Biochemist: The target is UPF0250 protein JO133_14505 from Pseudomonadota: MVEPESLIQYPIDFPIKIVGLNEEGFEAAITQVLRTHAPDFDLTSIQVRESRAGKYLSISATITARSRTQLDALYTELTRHPLVRVVL

The starting nanobody is: EVQLVESGGRLVRTGGSLRLSCAASGRISDIYQIGWFRQAPGKEREVVAAINWDRGDTWHADFVKGRFTISRDNAKNTVYLQMNSLKPEDTAVYYCAAQVLGAPSGRFSYWGQGTQVTVSS

Modelled complex:
Amino acid sequence: MVEPESLIQYPIDFPIKIVGLNEEGFEAAITQVLRTHAPDFDLTSIQVRESRAGKYLSISATITARSRTQLDALYTELTRHPLVRVVL
Amino acid sequence: EVQLVESGGRLVRTGGSLRLSCAASGRISDIYQIGWFRQAPGKEREVVAAINWDRGDTWHADFVKGRFTISRDNAKNTVYLQMNSLKPEDTAVYYCAAQVLGAPSGRFSYWGQGTQVTVSS
Repeated sequence: MVEPESLIQYPIDFPIKIVGLNEEGFEAAITQVLRTHAPDFDLTSIQVRESRAGKYLSISATITARSRTQLDALYTELTRHPLVRVVL
Repeated sequence: EVQLVESGGRLVRTGGSLRLSCAASGRISDIYQIGWFRQAPGKEREVVAAINWDRGDTWHADFVKGRFTISRDNAKNTVYLQMNSLKPEDTAVYYCAAQVLGAPSGRFSYWGQGTQVTVSS
């Protein structure tokens, strides 16, 4: 079963959640990655939550996704970041 | 393309344990992550745990932490979900899914058919 990408019509508000280690600088690093790939996203959309034990941070944001190429580049950089654990 | 096959779902009693398997085949060198998801009747699909394919780093959702453990057999292309202290609310179809390089939009794009877990009182 494959999620159909063809249903995405750009531009679209695209919610994204990044979960990673709760270490100094993680939020700033992820915010910078988001700004690099989606410079027009609303910084006020960022929500940060700690996991119950405090080991992880979950960063939620809504970006304006303007193309598949943009999203692929964003996800590739996020998933390869050493502090990131899952991107949803 | 990647194919994923789940197995191991069955009926278990409250407090029981169960181990699910997700066998991956195809272009597995492109996999970034494998995740376990579940969907109970009438509910949205939710992520349970994830493992980074290359580094092996793991993550578990707060609602299963301490009870469920994701792991990978390095010699096989198989990811496991060990489920302990099962509760009736864990009843769901469990899916494994892969996030791959070059697949649609970086999301989990390849999904198995699912395996049913039923937890009885």

All structures and binding outcomes here are computed predictions, not measurements.

What does G102R do?

Structural biologist: It scores level with the starting design, which remains the baseline. In CDR3, the binder's Gly102 backbone hydrogen-bonds to target Arg68, whereas the new arginine finds no lasting contact.

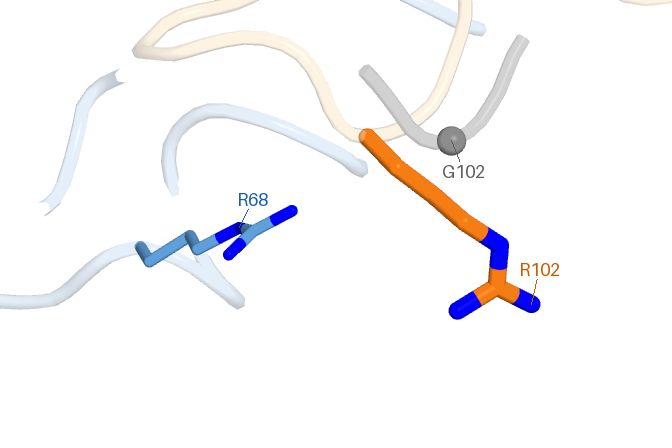
G102R near target Arg68, with the old residue gray, the new one orange and the target blue. Each close-up shows one of several predicted models, with close polar atoms joined by dashes; the description keeps to bonds found in a majority of the models.

Biochemist: And W59L, in CDR2?

Structural biologist: That scores far below the baseline. The binder's Trp59 rests against target Val19, Tyr56 and Val86. With leucine, no reliable binding arrangement is predicted, suggesting that this hydrophobic patch needs the broad indole ring.

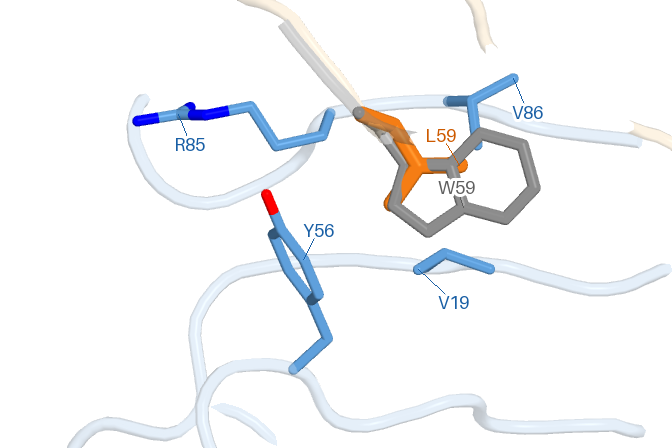
W59L with target Val19, Tyr56, Arg85 and Val86.

Biochemist: What about D57Y, in the same loop?

Structural biologist: It scores below the baseline. Tyrosine still lies against target Arg85 but cannot form aspartate's salt bridge. The lost charge or the added bulk could be responsible.

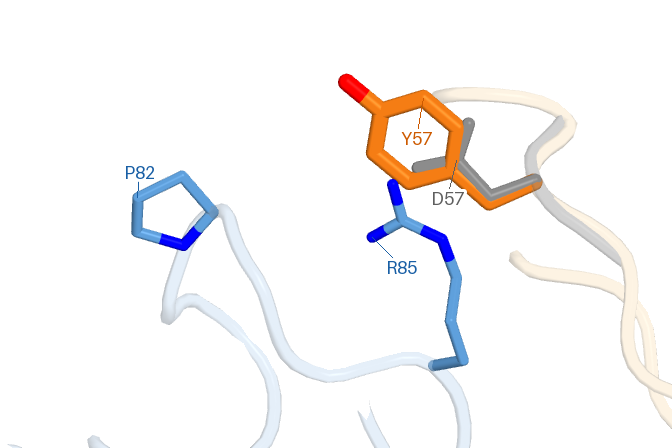
D57Y beside target Pro82 and Arg85.

Biochemist: How does G106P fare in CDR3?

Structural biologist: This candidate scores far above the baseline and replaces it. Glycine only grazes target Tyr75, while proline nestles against both Leu71 and Tyr75 on that helix. Backbone hydrogen bonding to target Arg68 shifts from binder Gly102 to Ala103 and Pro104, and binder Arg107 bonds to the target's Pro15 backbone. Proline probably fills a hydrophobic space while stiffening the loop.

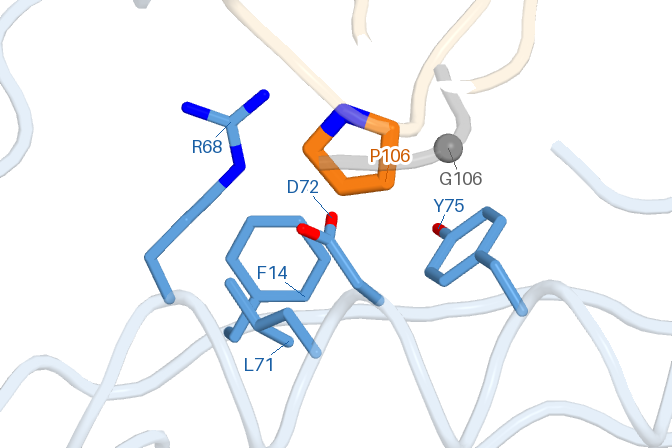
G106P with target Phe14, Arg68, Leu71 and Tyr75.

Biochemist: With that proline in place, what does Y32R do in CDR1?

Structural biologist: It scores above the baseline and is carried forward. Tyrosine contacts target Thr76 and Thr79. Arginine keeps the Thr76 hydrogen bond and Thr79 contact, lies along target Tyr75 and hydrogen-bonds to the Asp72 backbone. Its long, polar-tipped chain seems well suited to this helix.

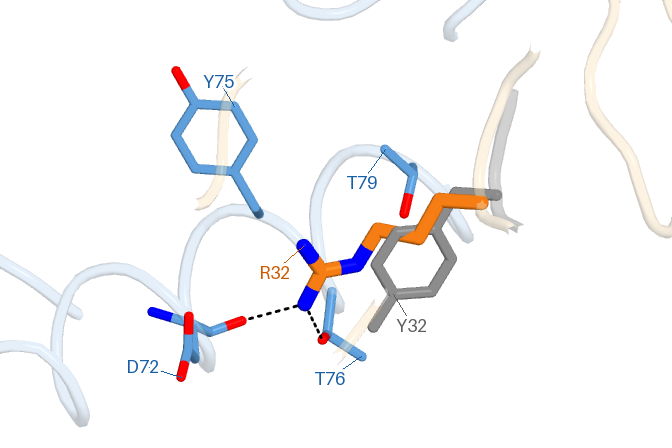
Y32R alongside target Asp72, Tyr75, Thr76 and Thr79.

Biochemist: And P106L?

Structural biologist: The candidate scores far below the baseline, where proline now touches target Phe14, Leu71 and Tyr75. Leucine trades Tyr75 for Arg68. The binder also loses its Arg32 bond to target Asp72 and its Phe108 contact with target Val86. Being hydrophobic is apparently not enough here, and shape seems to matter.

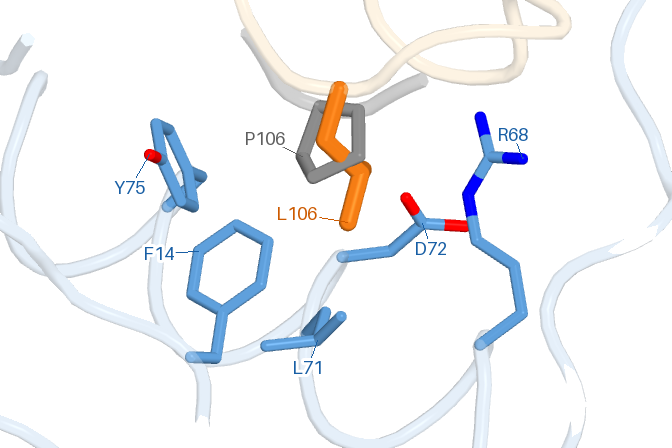
P106L among target Phe14, Arg68, Leu71 and Tyr75.

Biochemist: What happens with D30S in CDR1?

Structural biologist: It ties with the baseline and is not kept. Neither side chain makes a persistent contact with the target.

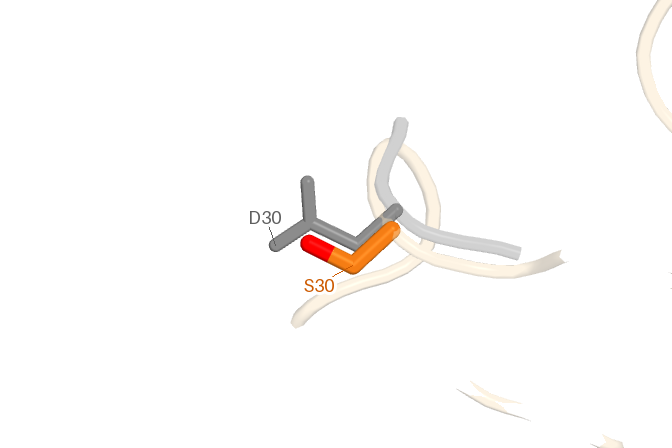
D30S, with no target residue near enough to draw.

Biochemist: And the combination D30S/L101A/S105D?

Structural biologist: It scores above the baseline, and all three changes are kept. Binder residue 30 still makes no steady contact, and residue 101 in CDR3 only skims the target either way. Nearby, binder Ser105 brushes target Arg68, whereas aspartate settles against Ser6 and Ile8. Binder Arg32 gains a salt bridge with target Asp72, and bonding to target Arg68 returns to binder Gly102. Since D30S alone is neutral, the CDR3 changes probably matter more, but their effects cannot be separated.

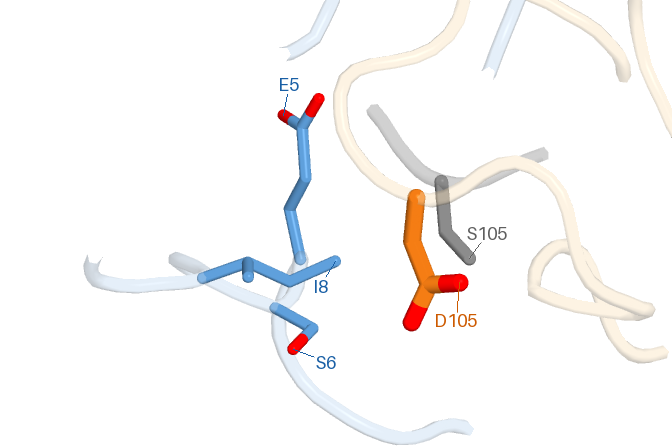
S105D beside target Glu5, Ser6 and Ile8.

Biochemist: How about G102A/P106L/F108T, all in CDR3?

Structural biologist: This scores far below the new baseline. At 102, alanine loses the backbone bond to target Arg68. At 106, leucine again misses target Tyr75, and at 108, threonine gives up phenylalanine's hydrophobic contacts with target Val86 and Leu88. P106L alone is already very costly on an earlier baseline, so the other changes' share is unclear.

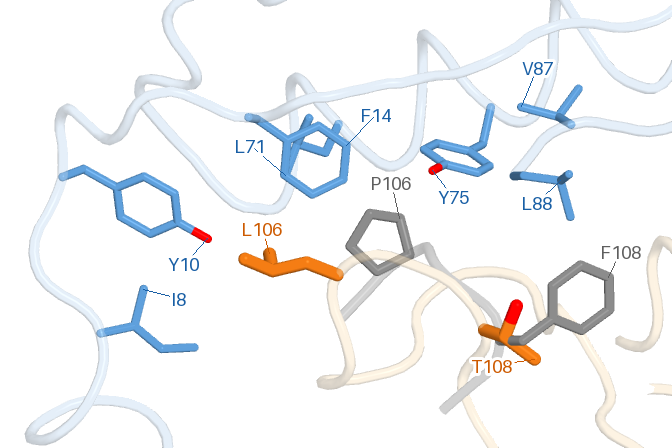
P106L/F108T with target Tyr10, Phe14, Leu71, Tyr75 and Leu88.

Biochemist: What does R55S do in CDR2?

Structural biologist: It scores about the same, so the baseline stands. Binder Arg55 hydrogen-bonds to the target backbone at Thr79, Arg80, His81 and Val84, but sits near the target's similarly charged Arg85. Serine makes no steady contact. Relief from repulsion may offset the lost bonds.

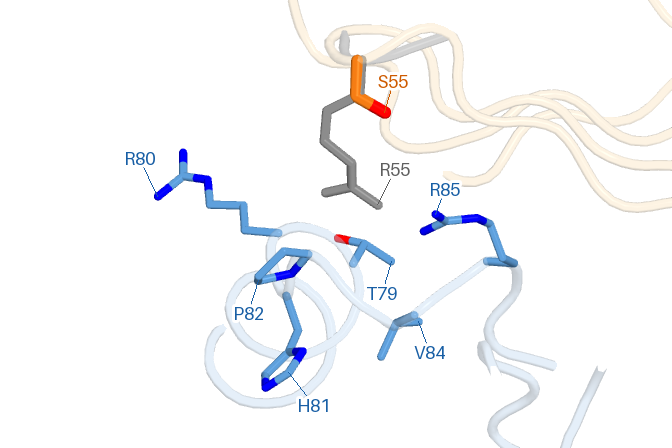
R55S near target Thr79, Arg80, His81, Val84 and Arg85.

Biochemist: And D57S?

Structural biologist: It scores level with the baseline, and aspartate stays. Serine still touches target Arg85, without the salt bridge, so that bridge looks dispensable. Bulk may therefore explain D57Y better than charge does, although the two candidates have different baselines.

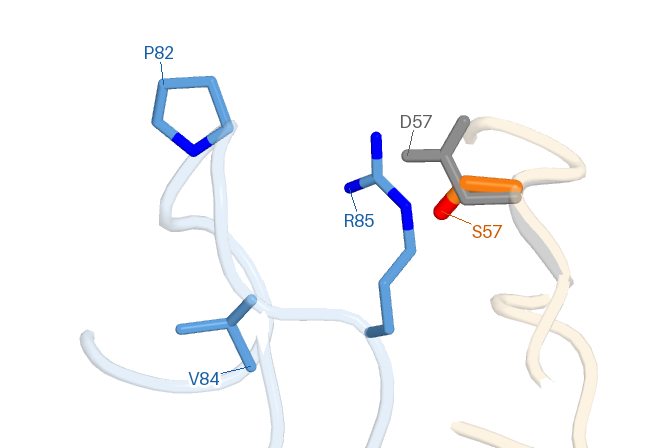
D57S with target Pro82, Val84 and Arg85.

Biochemist: What about I28T/D54A/V100A, one change in each CDR?

Structural biologist: The result is essentially unchanged, and none is kept. These positions have no stable target contact before or after.

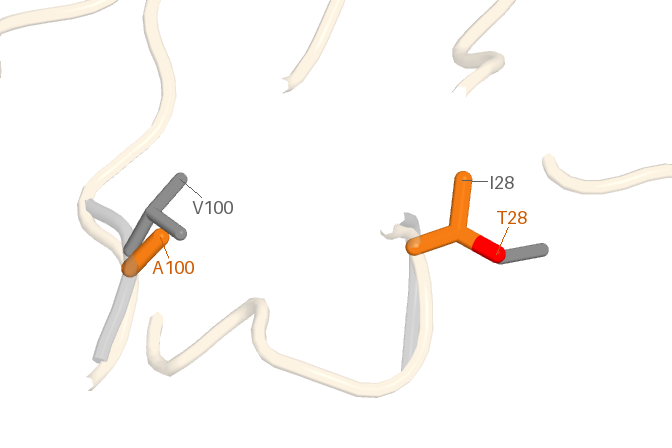
I28T/V100A, with no target residue close enough to show.

Biochemist: How does R32Y/A101G/R107K compare?

Structural biologist: It scores below the baseline. Tyrosine at 32 stays against the target helix but loses both the salt bridge and the hydrogen bond to its Asp72. Glycine at 101 makes only glancing contact, while lysine at 107 adds bonds to the target backbone at Pro15 and Leu88. Binder Arg55 also loses most of its bonds. Losing Arg32 is a plausible cause, given Y32R, but this candidate does not isolate it.

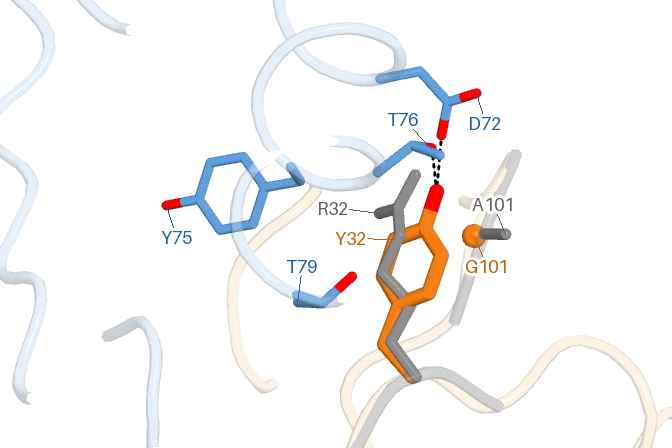
R32Y/A101G beside target Asp72, Tyr75, Thr76 and Thr79.

Biochemist: And R32T/D57L/D105N?

Structural biologist: That combination scores far below the baseline. The short threonine at 32 keeps none of arginine's helix contacts. Leucine at 57 touches target Arg85 without a salt bridge, and asparagine at 105 leaves target Ser6 and scarcely reaches Ile8. With several regions disturbed together, no single change can take the blame.

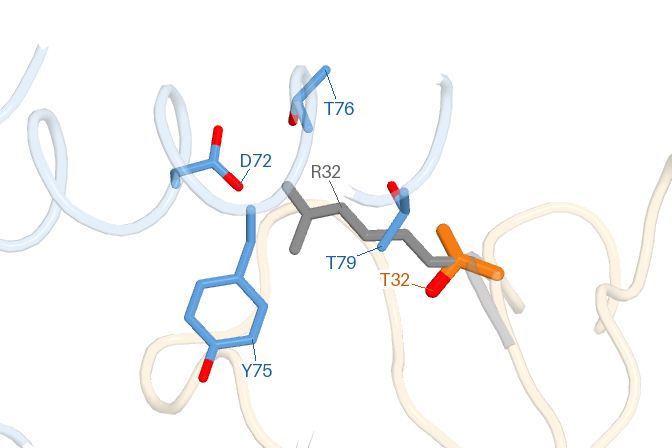
R32T with target Asp72, Tyr75, Thr76 and Thr79.

Biochemist: What comes of G102S/A103Y/P106E?

Structural biologist: It scores below the baseline. Serine at 102 loses the backbone bond to target Arg68, and tyrosine at 103 picks up target Pro4. Glutamate at 106 abandons target Phe14, Leu71 and Tyr75 and merely brushes Ser6. A charged side chain probably suits that hydrophobic patch poorly, though the other changes may contribute.

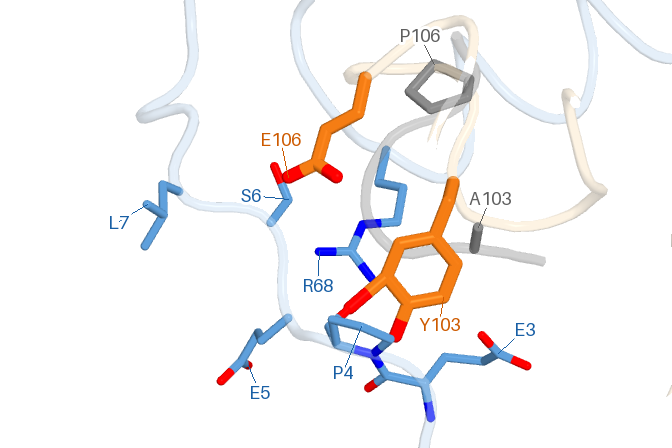
A103Y/P106E near target Pro4, Ser6 and Arg68, with the old binder overlaid on the new pose.

Biochemist: What about A101S?

Structural biologist: It scores on a par with the baseline, so alanine remains. Alanine lightly touches target Asp72, and serine adds only a faint contact with target Thr76.

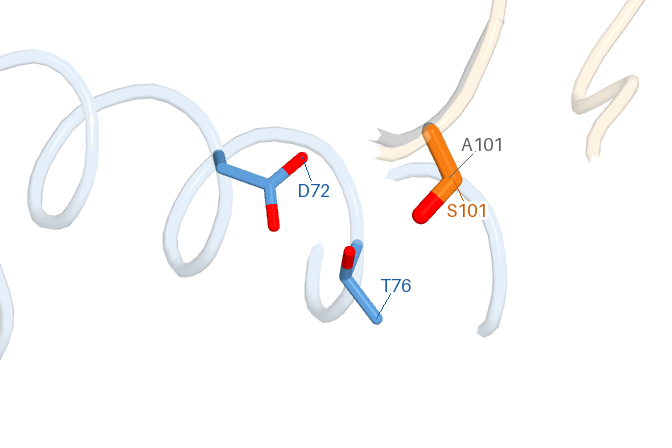
A101S near target Asp72 and Thr76.

Biochemist: And N52H, in CDR2?

Structural biologist: It ties, and the baseline holds. Asparagine and histidine can both donate a hydrogen bond, and each bonds to the backbone of target Thr79.

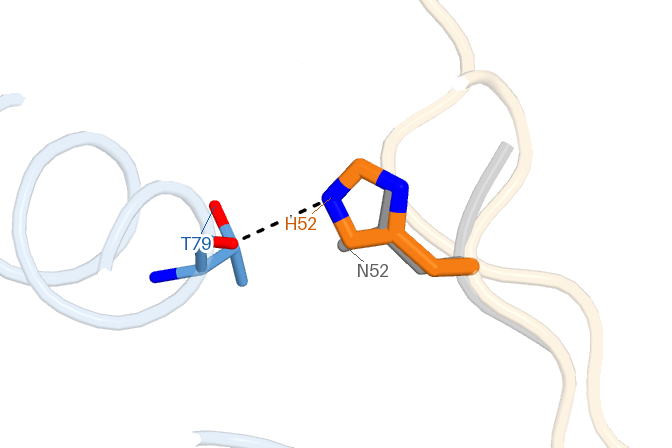
N52H beside target Thr79.

Biochemist: Which candidate is best overall?

Structural biologist: The one carrying D30S/Y32R/L101A/S105D/G106P. It scores far above the start, and its interface is predicted with confidence.

Its sequence is: EVQLVESGGRLVRTGGSLRLSCAASGRISSIRQIGWFRQAPGKEREVVAAINWDRGDTWHADFVKGRFTISRDNAKNTVYLQMNSLKPEDTAVYYCAAQVAGAPDPRFSYWGQGTQVTVSS

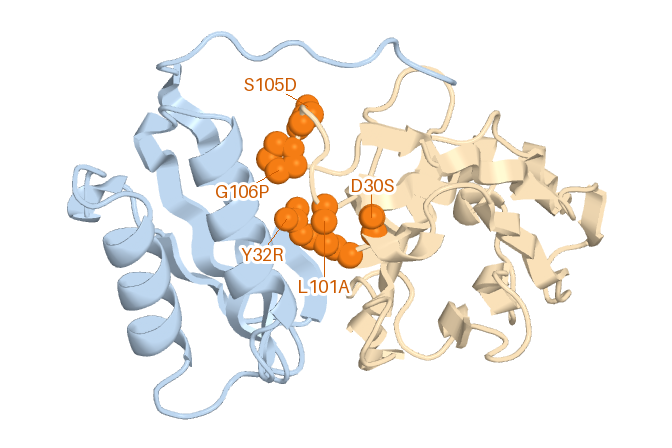
The whole final complex, with the target pale blue, the binder pale orange and side chains that differ from the start as orange spheres.

Biochemist: So what does this target want from a binder?

Structural biologist: The predictions favor well-fitted hydrophobic contacts supported by polar ones. The clearest preferences are binder Pro106 against target Phe14, Leu71 and Tyr75, and the large aromatic Trp59 over target Val19, Tyr56 and Val86. They also favor the binder's long, positive Arg32, running along the target helix to pair with Asp72.

The binder's Phe108, on target Val86 and Leu88, looks worth keeping, as do its Gly102, Asp105 and a small residue at 101, though that evidence comes mainly from combined changes. Binder positions 28, 30, 54 and 100 tolerate the substitutions tried, 52 accepts histidine, and 55 and 57 each accept serine.

The predictions argue against shrinking Trp59 to leucine, placing tyrosine at 57, giving up Arg32, or putting glycine, leucine or probably a charged residue at 106.